# An antibody Fv against a ketosteroid isomerase-like protein

The target was a ketosteroid isomerase-like protein from Longispora: MSDILETIDTLYAALDARDGDAMAACYHPEARFRDPLFDLRGAEIGAMWRMLTSRSEDLRAEVSDIRVTGDTKALAHWTARYTFGQRPVVNEVRAAYRFADDARIIDHVDAFDLTYWAGQALGGIPALVTRMPGGAGLLRRKVRRQLDAHMAQSGE

The starting Fv, numbered sequentially along each chain, was: VH: QVQLVQSGSELKKPGASVKVSCKASGYNFKRYFMNWVRQAPGQGLEWMGWIIPGIEYPTYAQGFTGRFVFSLDTSVSTAYLQISSLKAEDTAVYYCARQPLVRYKNIDTIQAMDVWGQGTTVTVSS VL: DIQMTQSPSTLSASVGDRVTITCRASQSIRDELAWYQQKPGKAPKLLIYKASTLLSGVPSRFSGSGSGTEFTLTISSLQPDDFATYYCQQSNSRPYTFGQGTKLEIK

All structures and outcomes here were computed, and none was tested experimentally.

## The heavy CDR-H2 loop and its neighbors

The first mutant changed G to L at heavy position 54, where glycine only grazed target T10. It ranked better and became the current lead. Leucine lay against target D3, E6 and T7, probably filling space that glycine left empty, while heavy K30 switched its salt bridge from E6 to D3.

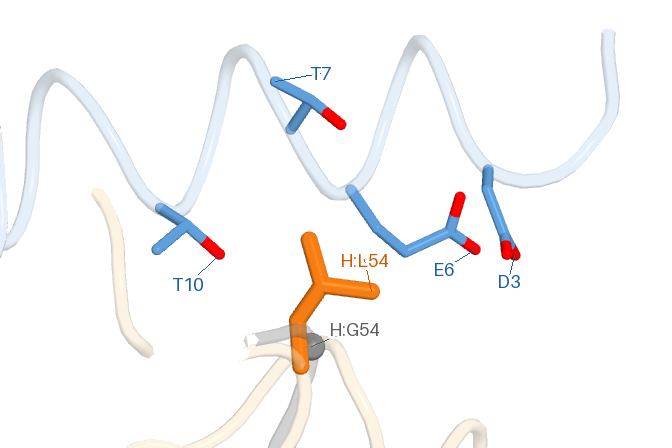
Heavy G to L at position 54, with the old residue gray, the new one orange, and target D3, E6, T7 and T10 blue. Only one of the repeated predictions is pictured each time, with dashes for its possible hydrogen bonds; the text goes by what most predictions agree on, which may be fewer bonds.

Next came Y to D at heavy position 57 and S to A at light position 93. The tyrosine had hydrogen-bonded to target D19 and covered D19, D21 and A22; the serine had brushed target R18 and E57. Predicted binding was far worse. Aspartate kept the A22 contact but put negative charge beside D19, a likelier cause than the alanine, which still brushed R18.

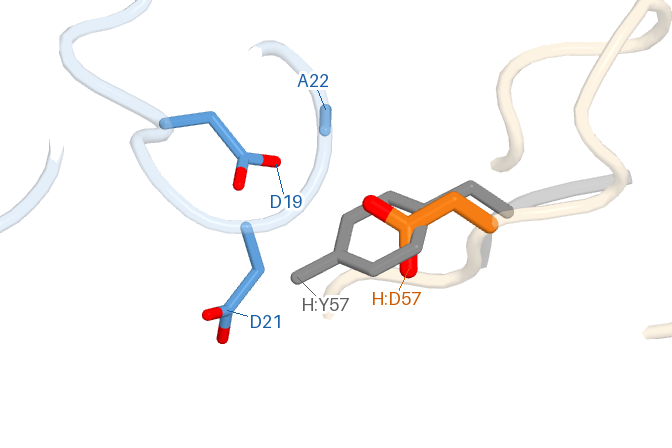
Heavy Y to D at position 57, with target D19, D21 and A22.

Another mutant paired L to G at heavy position 54, beside target D3, E6 and T7, with Y to F at heavy position 104, which touched target V63 and hydrogen-bonded to D9. It ranked worse. Glycine surrendered leucine's contacts, and phenylalanine kept V63 but lost the hydrogen bond. Undoing the earlier gain could alone explain this.

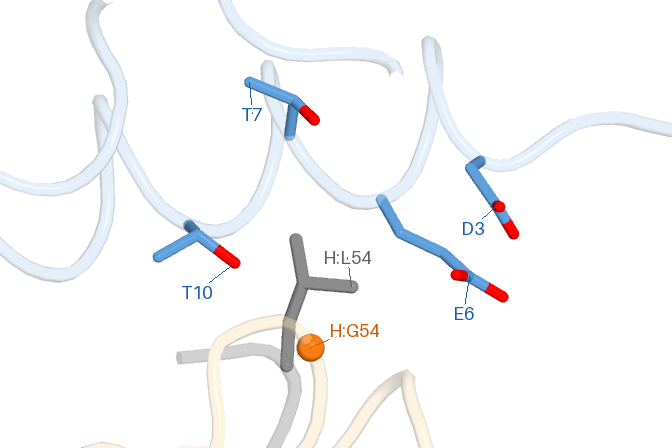
Heavy L to G at position 54, with target D3, E6, T7 and T10.

K to R at heavy position 30 accompanied R to Y at light position 94. The lysine had contacted target D3 and E6; the arginine had met target A17 and formed a salt bridge with D19. The pair ranked far worse, and its binding mode was uncertain. Losing the charge opposite D19 was a plausible but unisolated cause.

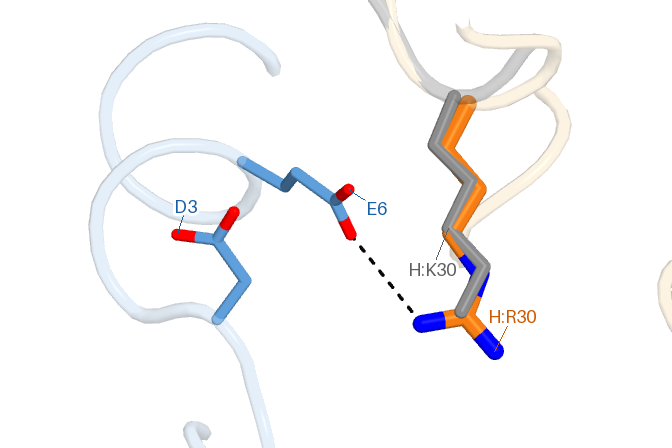
Heavy K to R at position 30, with target D3 and E6.

## The heavy CDR-H3 loop and the target's strands

I to R at heavy position 107 and I to V at heavy position 110 replaced residues without persistent target contacts. This mutant was predicted to bind better and became the current lead. Neither new residue engaged the target steadily, although heavy I52, L101 and K105 gained contacts with target T10, D9 and S64, respectively. The contacts offered no direct explanation.

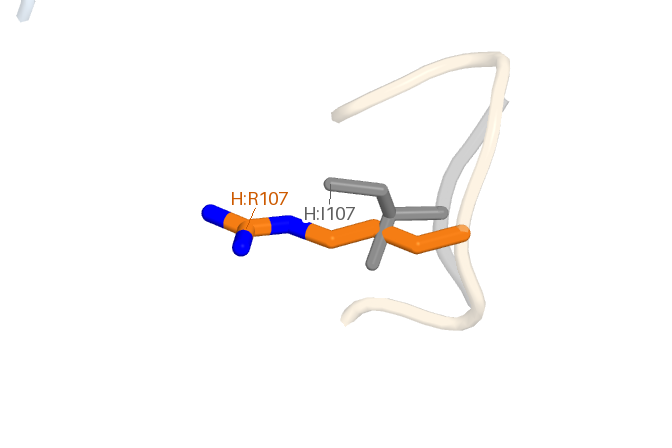
Heavy I to R at position 107, with no target residue close enough to draw.

Q to R at heavy position 111 also replaced a residue with no lasting target contact. The ranking worsened. Arginine formed a salt bridge with target D16 but pressed against the positive R60, and contacts elsewhere were lost. Repulsion may have outweighed the new bridge.

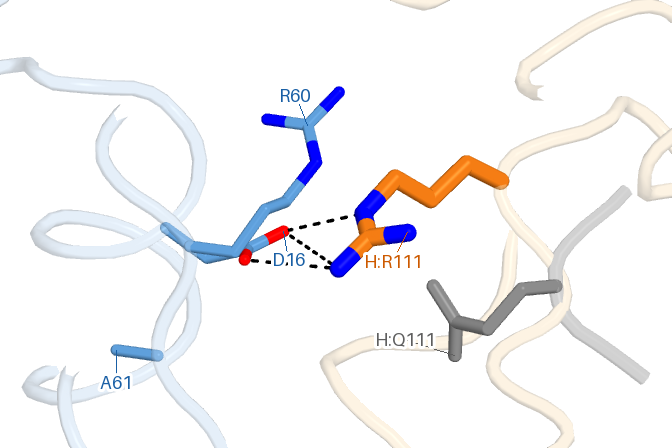
Heavy Q to R at position 111, with target D16, R60 and A61.

Y to W at heavy position 104 came with R to G at light position 30. The tyrosine had contacted target D9 and V63; the arginine had hydrogen-bonded to the backbone of target D58 while sitting near R18 and R60. The mutant ranked better and took over as the current lead. Tryptophan lost the D9 bond but spread across target V63, S64, D65 and I66, and glycine made no steady contact. Broader packing, relief of charge repulsion, or both could have helped.

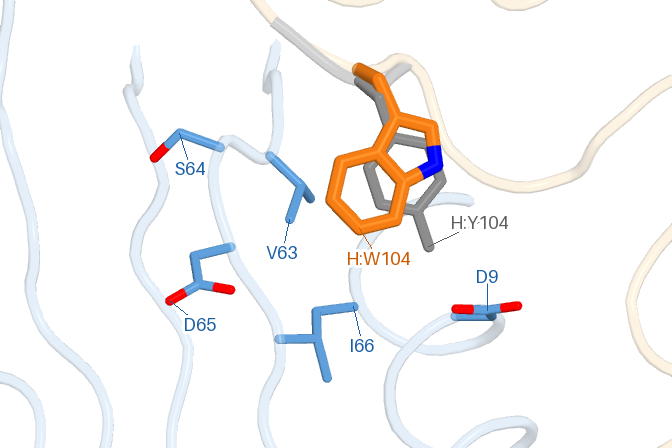
Heavy Y to W at position 104, with target D9 and V63 through I66.

K to D at heavy position 105 replaced a lysine that paired backbones with target V63, touched E62 and S64, hydrogen-bonded to T79 and formed a salt bridge with E92, near R81. The mutant was predicted to bind far worse. It could not be placed reliably, perhaps because a short acidic side chain suited neither E62 nor E92.

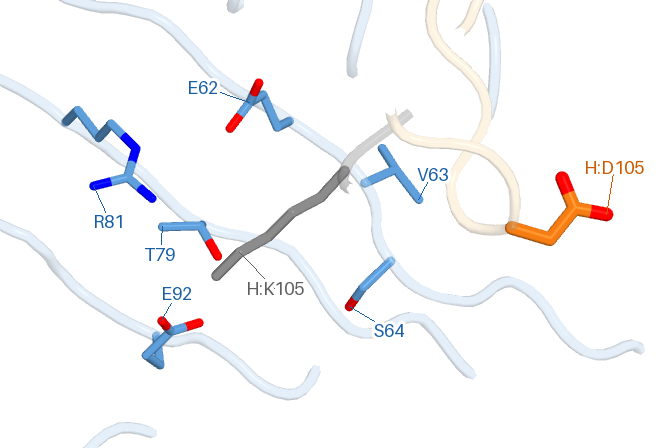
Heavy K to D at position 105, laid onto the current lead's pose, with target E62, V63, S64, T79, R81 and E92.

Y to H at heavy position 57, over target D19, D21 and A22, was combined with R to M at heavy position 103. That arginine had formed salt bridges with target D16 and E62, lain against R60 and paired backbones with V63. The result ranked far worse. Histidine preserved tyrosine's contacts, whereas neutral methionine only skimmed E62 and V63, making it the likelier cause.

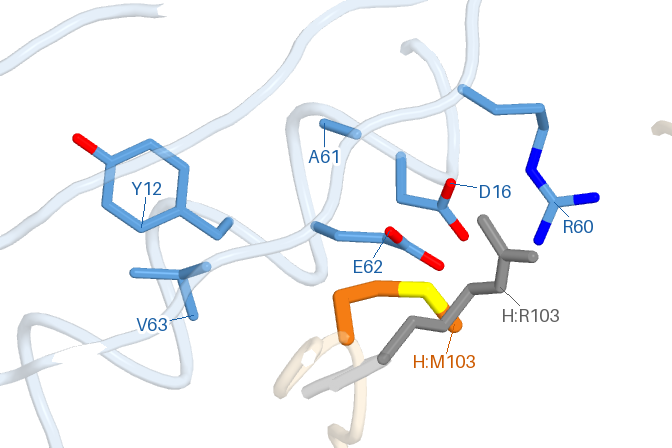
Heavy R to M at position 103, with target Y12, D16 and R60 through V63.

## The target's first helix and the adjoining strand

K to R at heavy position 30, facing target D3 and E6, returned alongside V to A at heavy position 102, which touched target D9 and V63. Together they ranked worse. Arginine formed salt bridges with both acids, while alanine held D9 but lost V63. That lost packing may have mattered, though neither substitution was tested alone.

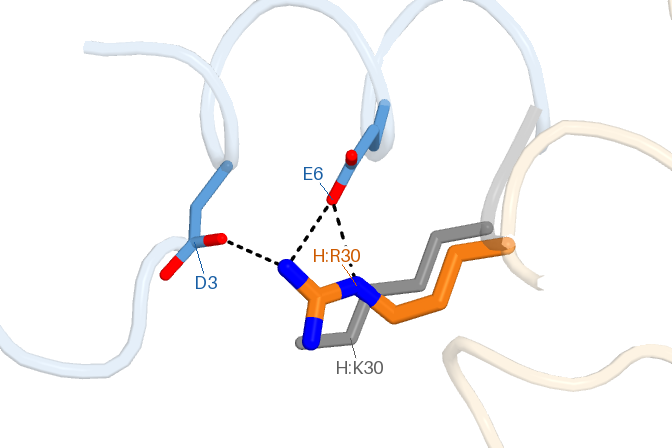
Heavy K to R at position 30, with target D3 and E6.

L to I at heavy position 54 and L to F at heavy position 101 altered leucines resting on target D3, E6 and T7, and on D9 and A13, respectively. Binding was predicted to be far worse, with no dependable placement on the target. Isoleucine's different branching or phenylalanine's bulk might have spoiled the fit.

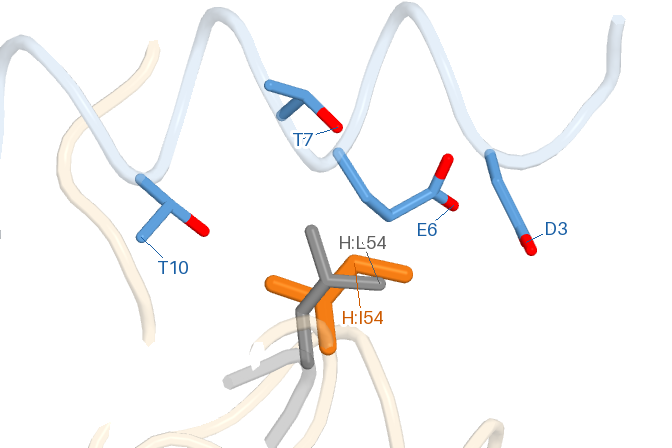
Heavy L to I at position 54, with target D3, E6, T7 and T10.

V to I at heavy position 102 enlarged the side chain touching target D9 and V63. The mutant ranked about the same and was not kept. Isoleucine made the same contacts, so its extra carbon apparently added little.

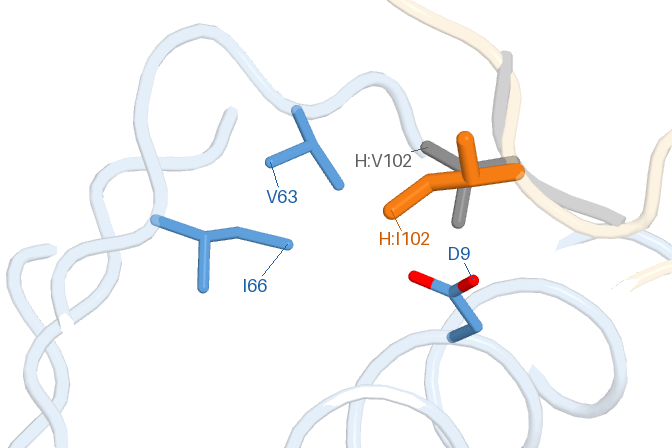
Heavy V to I at position 102, with target D9, V63 and I66.

R to G at heavy position 103, which engaged target D16, R60, E62 and V63, was paired with E to D at light position 32, the salt-bridge partner of target R60. This ranked far worse, and the complex's arrangement was uncertain. Glycine could form no salt bridges and might have loosened the loop; the shorter acid might also have fallen short of R60.

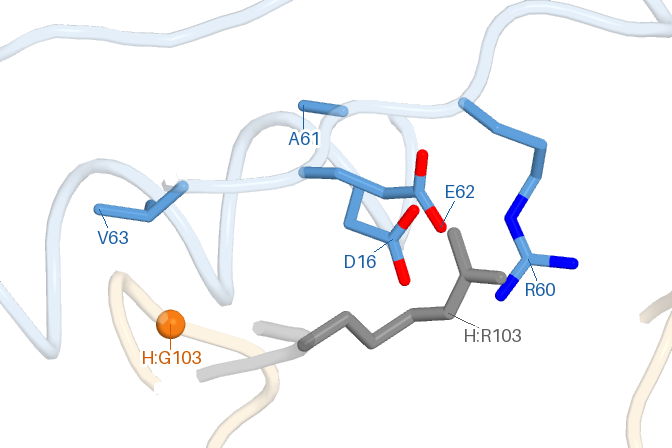
Heavy R to G at position 103, laid onto the current lead's pose, with target D16 and R60 through V63.

L to A at heavy position 101 trimmed the side chain covering target D9 and A13. Predicted binding worsened. Alanine only grazed A13, and heavy R103 lost its salt bridge with target E62, suggesting that leucine both covered the helix and steadied the loop.

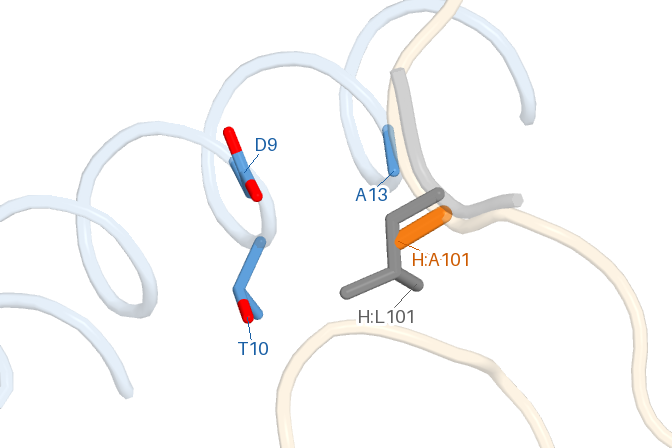
Heavy L to A at position 101, with target D9, T10 and A13.

W to Q at heavy position 104, spanning target V63 through I66, came with S to D at light position 91, which brushed target R60. The mutant ranked far worse. Glutamine scarcely reached V63, aspartate still only brushed R60, and heavy R103 lost target D16. Removing the broad ring probably hurt, although the added acid could also have contributed.

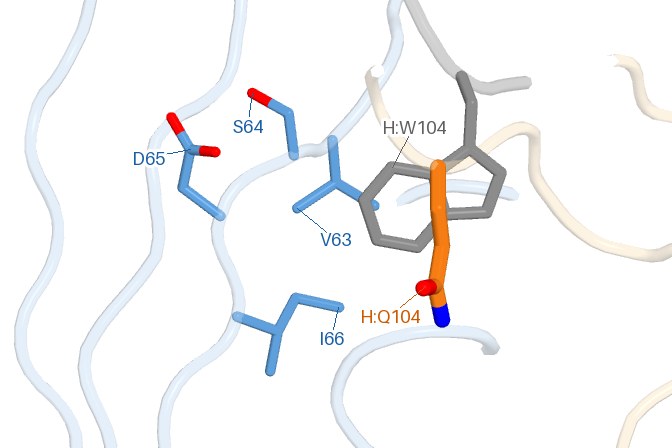
Heavy W to Q at position 104, with target V63 through I66.

## What the target wanted

The best design ranked far better than the start and had a confidently predicted interface. It carried heavy L54, W104, R107 and V110, with light G30: VH: QVQLVQSGSELKKPGASVKVSCKASGYNFKRYFMNWVRQAPGQGLEWMGWIIPLIEYPTYAQGFTGRFVFSLDTSVSTAYLQISSLKAEDTAVYYCARQPLVRWKNRDTVQAMDVWGQGTTVTVSS VL: DIQMTQSPSTLSASVGDRVTITCRASQSIGDELAWYQQKPGKAPKLLIYKASTLLSGVPSRFSGSGSGTEFTLTISSLQPDDFATYYCQQSNSRPYTFGQGTKLEIK

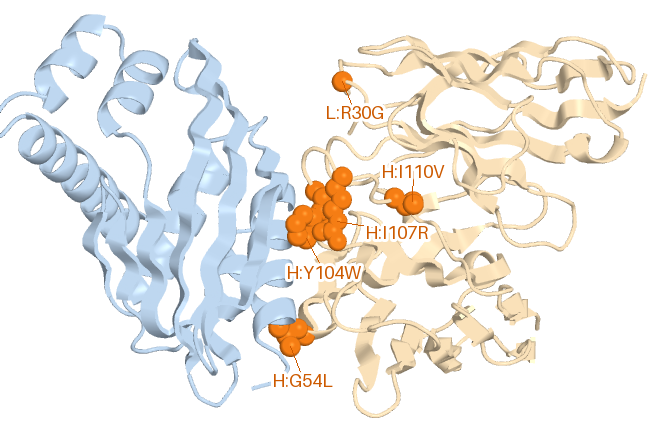
The final complex, with the target pale blue, the binder pale orange and the changed side chains as orange spheres.

Along the target's first helix, the predictions favored leucine at heavy positions 54 and 101, with valine or isoleucine at 102 reaching toward the strand. Designs that fared well also had a large aromatic residue at heavy 104 over target V63 through I66, and tyrosine at heavy 57 over target D19, D21 and A22, though their advantages were inferred from paired substitutions.

The predictions also favored complementary charges: heavy K105 opposite target E92 and, less directly tested, heavy R103 between D16 and E62, light R94 opposite D19, and light E32 opposite R60. They argued against acids at heavy 57 or 105, extra positive charge beside target R60, and shrinking the side chains that covered the helix and strand.